# Swapping residues in a minibinder against an avian encephalomyelitis virus helicase

The target was the SF3 helicase domain of the avian encephalomyelitis virus genome polyprotein.

Target sequence: LNKLGRLDKPNAPILVRAEPTVLYLYGNRGGGKSLASMAIAVKLCKELGISHVEGIYTKPIMSDFWDGYAGQPVVIMDDLGQSTSDEDWTNFCQLVSSCPLRLNMANLEKKGTQFNSPFIIASSNLSHPCPKTVYCTDAIARRLHIKVKVSPKEEFSTHAMLD

Starting binder: MSRMTRLLEALLELVELALLFRRRYTNGDDREAFEQFKEEARAFAKKARSPQELQRYVNVNFRKFFQRLDERRRRQ

Computed backbone of the complex, before any changes:
């Protein structure tokens, strides 16, 4: 077991989980969001005392499956909102909750794996994600605990400097 | 070092990194506000009985912290 005591076996005791803390990176495509996500994730692993090799899970964008997830404390979800369906945002809302959540796994040996990561680093081109199928427009917004615009060629946001 | 302490330090590192990306360290008042925020968070972590309690505290207070910084920027 790593230092965080991961639980990945079927029928493990269901633990009350904390709502993960979300860092949401937004900005234009090619602005460095993926590089920033990984750099931040590595620094978080250092503070958590776990190797970044073992501490980071990157969720595949185009897959419903979480294979490879083993309780890594930092989860990266790149390019939310790229699908024509709103399932990305519905799944995001389920992850950012304290309710127990079992993950969809293609490998039968891993069925029953529960999500229990304290950090999600999510990224999107959208500054204000508001998918039509989400009942409450505030449901996504209140889950974006820390929002950061990422731009590789700008030193400062000119709007922030005009305040 | 305890699991709770490591979680807190990672959460505080996340805020510091967010401030760097926002370029919020450009004046001494923002730096002082973040130091006070860290002291408050560390004090709460000593009282917190679970990681869930700590993380609930920080999810609320991170949003409030950044909201306060943005509001100060809007003052005339």

Every structure and binding effect here came from computational prediction, so treat them as plausible estimates, not measurements.

## Variant 1

The first swap was R to M at position 6, in helix 1, where the arginine lay against target L48 and G49. It was worth a look, though it didn't move predicted binding. Methionine kept only L48, suggesting that the charge mattered little. The starting design stayed.

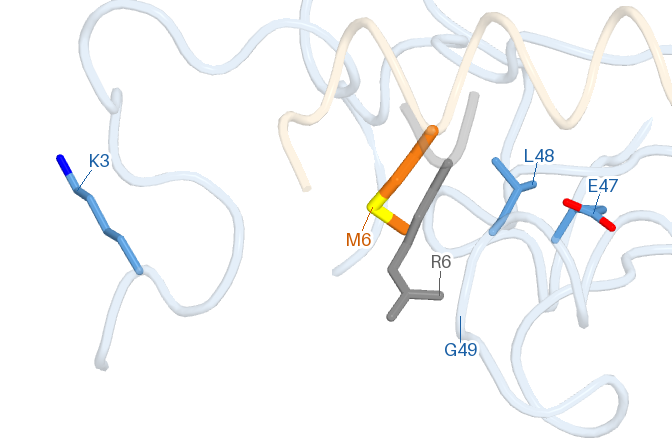
R to M at position 6 near target L48 and G49, with the old side chain gray, the new one orange and target residues blue. In every panel, a dashed line is a polar contact in that particular model; the discussion ignores those that don't recur across predictions.

## Variant 2

Next came L to W at position 7, a helix 1 leucine resting on target F119. With this swap, predicted affinity fell sharply. Tryptophan met target P118 instead, and binder A10 and L14 also lost F119. The bulky ring probably disrupted the packing there, and it was dropped.

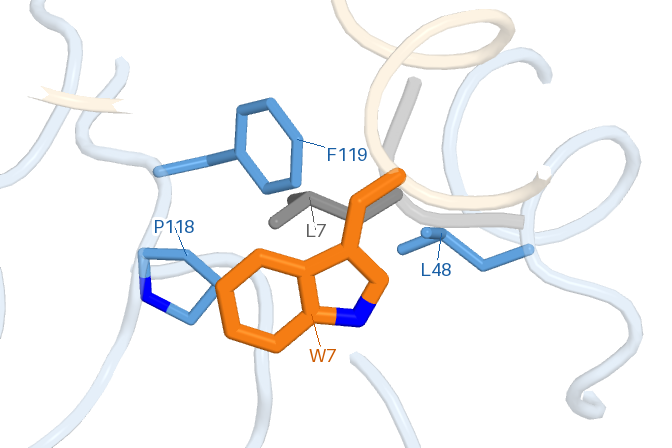
L to W at position 7, with target P118 and F119.

## Variant 3

A to N at position 10 replaced a helix 1 alanine tucked against target L48 and F119. Bottom line: poorer predicted binding. Asparagine kept only L48, and a larger, polar group likely suited this greasy spot badly. Alanine stayed.

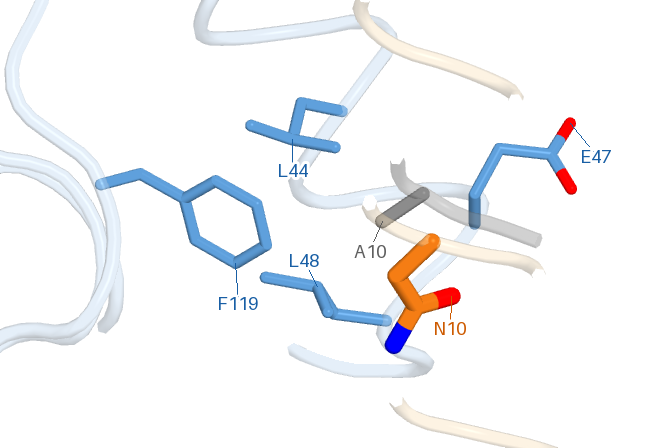
A to N at position 10, with target L48 and F119.

## Variant 4

F to L at position 21 changed a helix 1 residue touching target A36, I40 and V148. It merited a look, because it improved predicted binding. Leucine sat against target V148 and M161, where a smaller, more flexible hydrophobe may have fitted more easily. This became the best design so far.

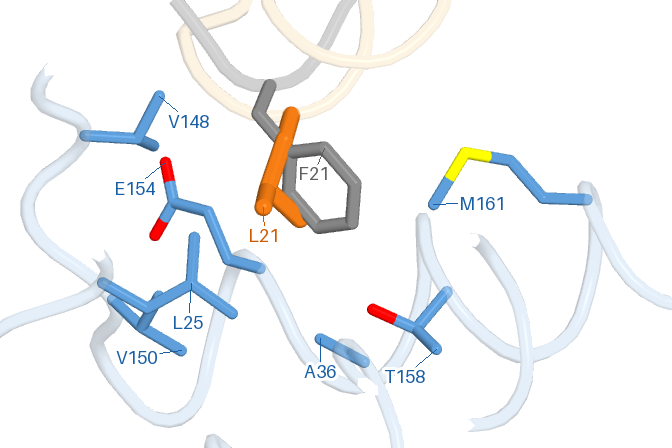
F to L at position 21, with target A36, V148 and M161.

## Variant 5

This variant combined R to Y at position 6, beside target L48, with R to L at position 63, in helix 3 against target H145. With the pair, predicted affinity fell. Tyrosine kept L48, while leucine only grazed target L144 and H145. Losing arginine's reach may have hurt, but neither swap was isolated, and neither was kept.

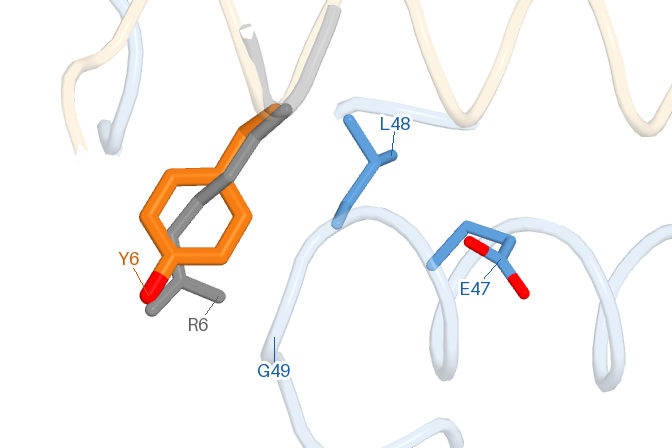
R to Y at position 6, with target L48 and G49.

## Variant 6

Helix 1 took L to R at position 14 and L to Q at position 17. Binder L14 had touched target L23, L44, F119 and I146, and binder L17 had touched target I40, K43 and M161. Bottom line: much poorer predicted binding. The binder could not be placed reliably, so its new contacts were unknown. Charged and polar groups presumably clashed with this largely hydrophobic patch, and both leucines stayed.

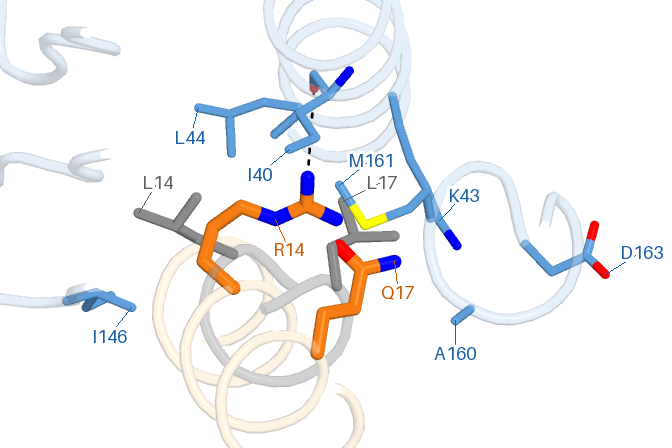
L to R at position 14 and L to Q at position 17, with target I40, K43, L44 and I146.

## Variant 7

R to A at position 3 and E to Y at position 13 came together in helix 1. The arginine had no stable partner, and the glutamate sat against target E47, another acid. The pair was worth a look, as it improved predicted binding. Alanine touched target K3 and L4, and tyrosine lay along target K43 and E47. Relief of charge repulsion was plausible, though the credit could not be divided. This became the best design so far.

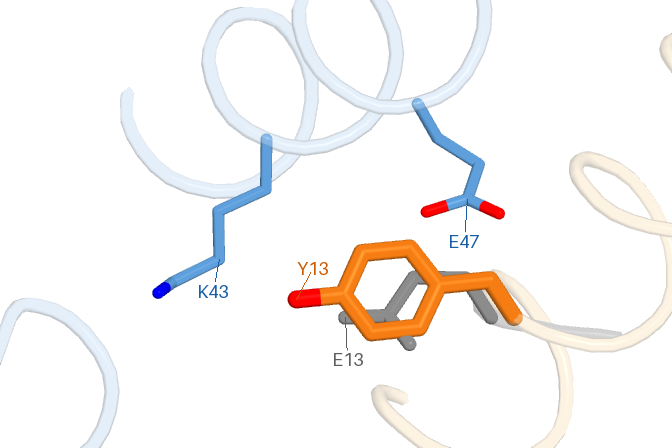
E to Y at position 13, with target K43 and E47.

## Variant 8

N to S at position 59 shortened a helix 3 residue that hydrogen-bonded to target E19, T21 and the P20 backbone, and leaned on target H145. With serine, predicted affinity dropped steeply. Only the T21 bond survived, and the binder shifted. Serine was probably too small to fill the site, so asparagine stayed.

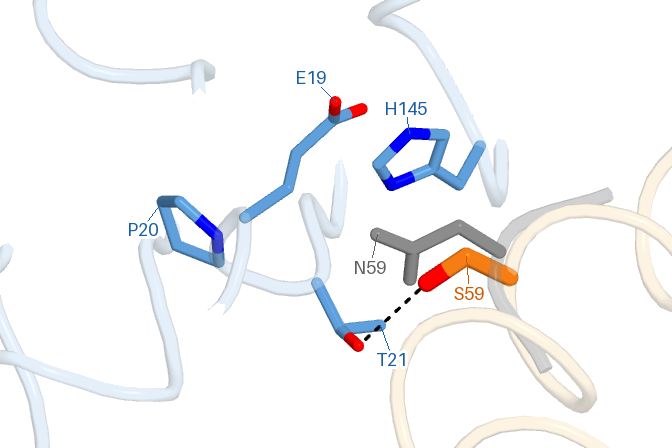
N to S at position 59, with target E19, P20, T21 and H145.

## Variant 9

Helix 1 received A to F at position 3, R to Y at position 6 and L to V at position 14. The old residues touched target K3 and L4, target L48, and the hydrophobic patch around target L44, respectively. Bottom line: predicted binding was about unchanged.

Phenylalanine reached target P13, tyrosine added a hydrogen bond to the target L48 backbone, and valine held the patch except for I146. A smaller hydrophobe at 14 seemed tolerable in this company, but nothing was carried forward.

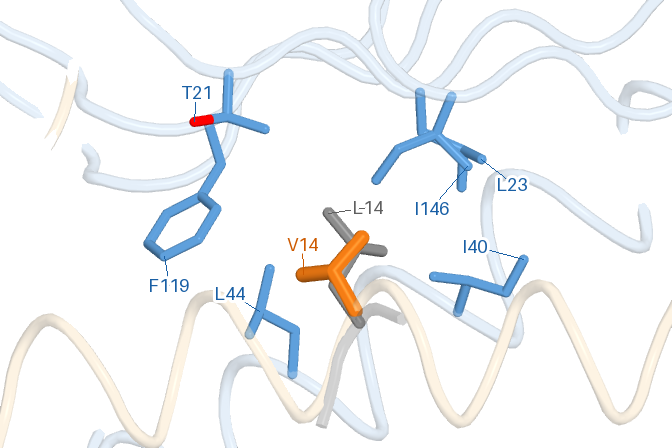
L to V at position 14, with target L23, L44, F119 and I146.

## Variant 10

R to K at position 49, a loop residue with no lasting target contact, accompanied N to S at position 59, the hydrogen-bonding residue by target E19 and T21. The pair was worth a look, though it badly impaired predicted binding. Lysine found no partner, serine kept only T21, and the binder shifted again. Given variant 8, serine was the likely cause. Both were discarded.

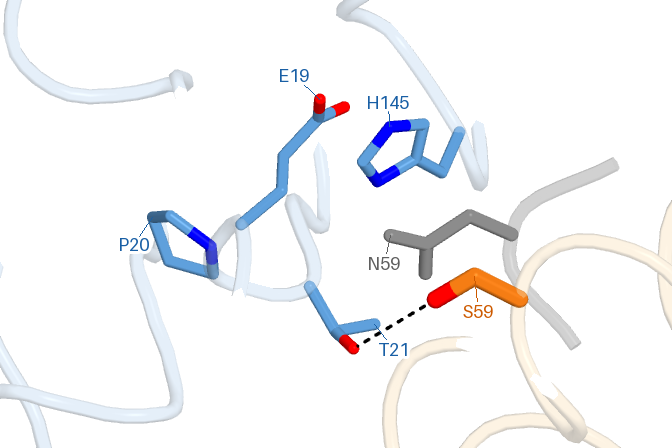
N to S at position 59, with target E19, T21 and H145.

## Variant 11

This variant made T to S at position 26, Q to A at position 52 and F to I at position 62. The loop threonine had no regular target contact. In helix 3, the glutamine touched target V16, R17 and A18, and the phenylalanine touched target T21 and I146. With these swaps, predicted affinity rose.

Serine stayed clear of the target, alanine kept A18, and isoleucine met H145 and I146. Binder R63 also gained a hydrogen bond to the target R142 backbone. Smaller side chains may have let helix 3 settle better, though no swap was tested alone. This became the best design so far.

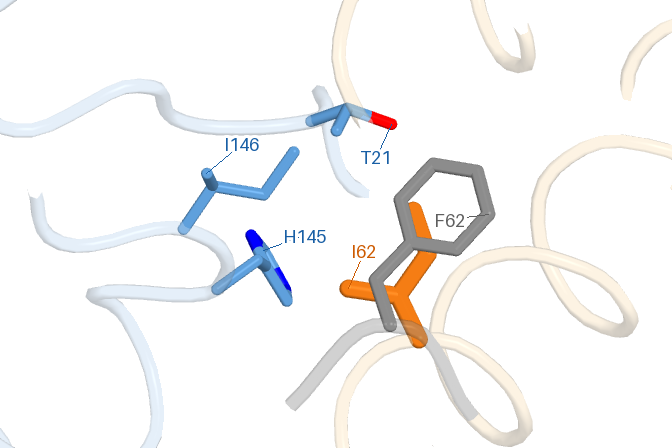
F to I at position 62, with target T21, H145 and I146.

## Variant 12

L to K at position 14 changed the leucine that now sat among target L44, F119 and I146. Bottom line: far poorer predicted binding. Lysine hydrogen-bonded to the backbone of target T21 and I120, but that probably could not repay burying a charge. Leucine stayed.

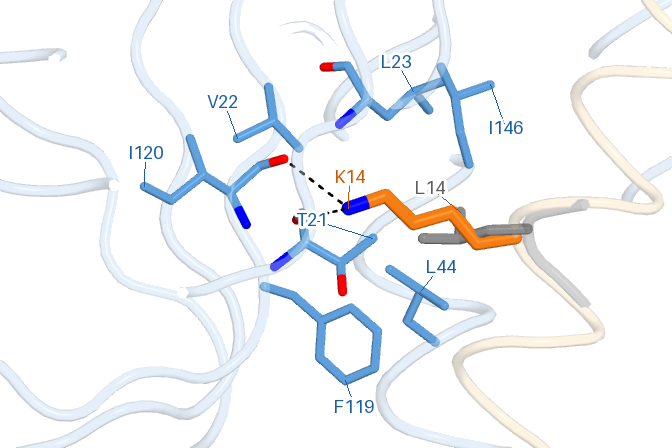
L to K at position 14, with target T21, L44, F119 and I120.

## Variant 13

A to K at position 52 lengthened a side chain touching target A18. It deserved a look, but left predicted binding about the same. Lysine restored the contacts glutamine had made with target V16 and R17, which apparently added little. Alanine was retained.

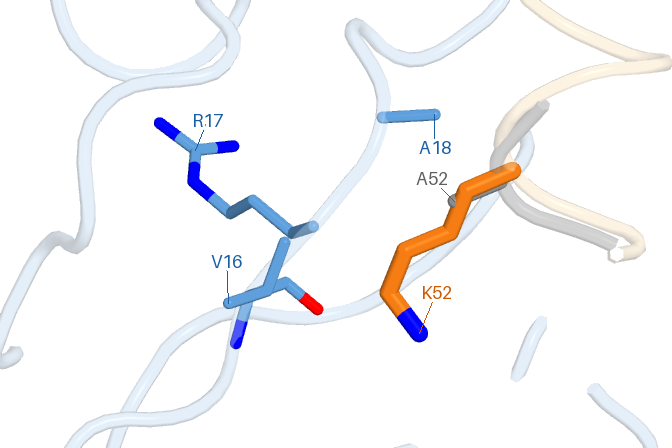
A to K at position 52, with target V16, R17 and A18.

## Variant 14

Y to K at position 13 replaced the ring lying on target K43, L44 and E47. With lysine, predicted affinity stayed roughly where it was. It still touched L44 and E47, suggesting that avoiding an acid mattered more than having a ring. Tyrosine remained.

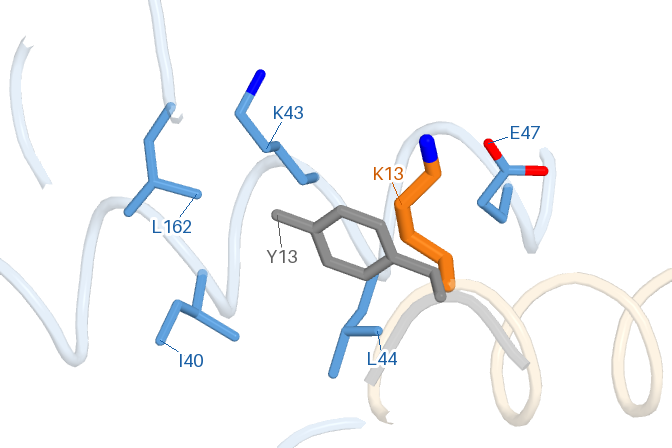
Y to K at position 13, with target K43, L44 and E47.

## Variant 15

R to M at position 22 removed a helix 1 arginine that hydrogen-bonded to the target K147 backbone. Bottom line: predicted binding was essentially unaffected. Methionine leaned on target V148, perhaps offsetting the lost bond. The swap was not kept.

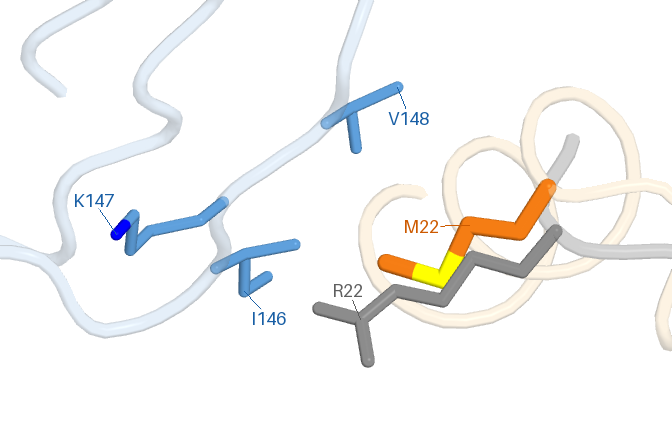
R to M at position 22, with target K147 and V148.

## Variant 16

Helix 1 took R to F at position 6, L to I at position 7 and A to M at position 10. Between them, the old residues covered target L48, G49 and F119. The set was worth a look, though it impaired predicted binding.

Phenylalanine reached toward target P13, I50 and P73, isoleucine added P118, and methionine added L44. However, the binder shifted, and its L14 lost target F119. The added bulk may have pushed the helix out of place. All were dropped.

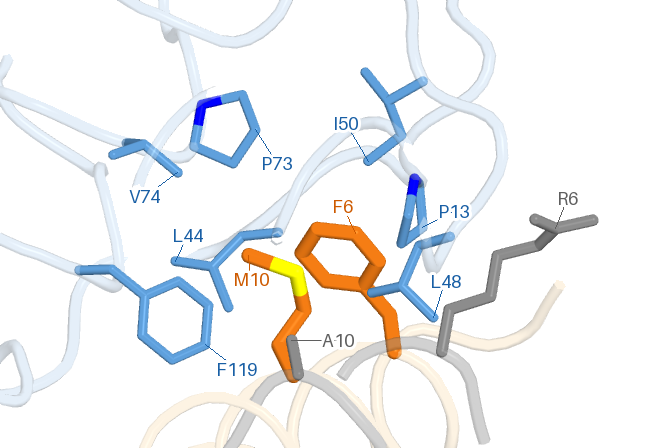
R to F at position 6 and A to M at position 10, with target P13, L44, L48 and F119.

## Variant 17

The swaps were L to Y at position 11, R to G at position 23 and N to T at position 59. The helix 1 leucine touched target T21 and F119, the loop arginine formed a salt bridge with target E155, and the asparagine bonded to target E19 and T21. With all three, predicted affinity held about steady.

Tyrosine kept the same partners, and glycine gave up the salt bridge. Threonine lost E19 but kept the T21 bond and, unlike serine, still touched target H145. Its extra methyl may explain the difference, although the other swaps could have compensated. None was kept.

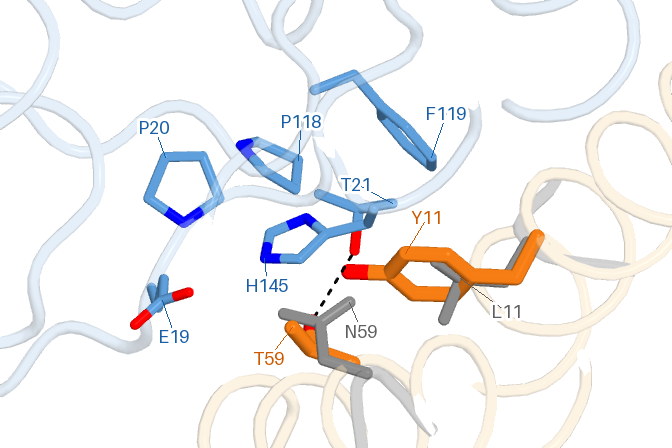
N to T at position 59 and L to Y at position 11, with target T21, F119 and H145.

## Variant 18

R to M at position 6, by target L48 and G49, was paired with Q to L at position 55. That helix 3 glutamine hydrogen-bonded to target T21 and the P118 backbone. Bottom line: poorer predicted binding. Methionine kept L48, and leucine touched target A18 and P118 but could form neither bond. Since the methionine swap had been neutral in variant 1, the lost bonds were the likelier cause. Neither swap was kept.

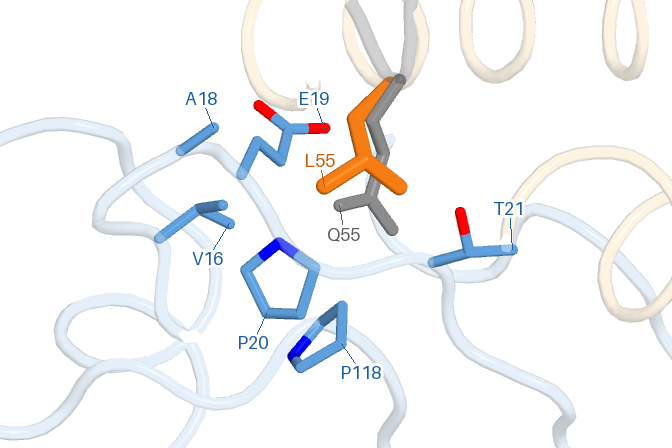
Q to L at position 55, with target A18, T21 and P118.

## The best design and what this target wants

Variant 11 was the best overall, with far better predicted binding than the start. It carried A3, Y13, L21, S26, A52 and I62 as its changes.

Final binder: MSAMTRLLEALLYLVELALLLRRRYSNGDDREAFEQFKEEARAFAKKARSPAELQRYVNVNIRKFFQRLDERRRRQ

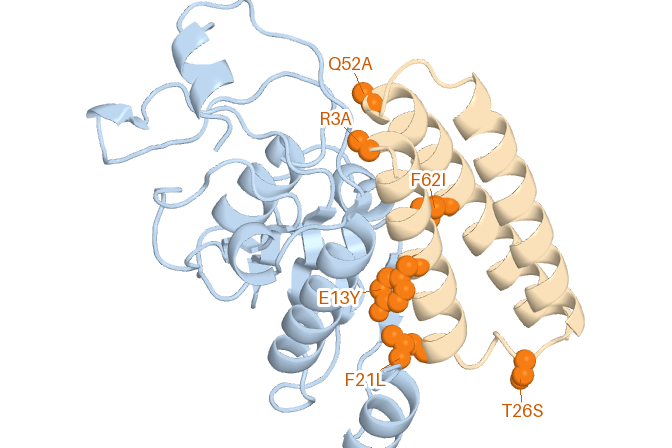
The final complex, with the target pale blue, the binder pale orange and side chains that differ from the start as orange spheres.

The predictions favored a closely fitted hydrophobic face on helix 1, with binder L7, A10, L11, L14 and L17 covering target I40, L44, L48, F119 and I146. They favored an uncharged hydrophobe at 14, alanine at 10 and leucine over phenylalanine at 21. At 13, beside target E47, tyrosine and lysine did about equally well.

On helix 3, they favored hydrogen bonding to target T21 from binder Q55 and N59, with enough side chain at 59 to reach target H145. Binder I62, R63 and F66 completed the contact with target H145 and I146. Positions 6, 22 and 52 accepted the single swaps tried.

The predictions argued against a buried charge at 14, tryptophan at 7, asparagine at 10 and serine at 59. Less certainly, they also disfavored an acid at 13, leucine at 55 and extra bulk across 6 and 10 together.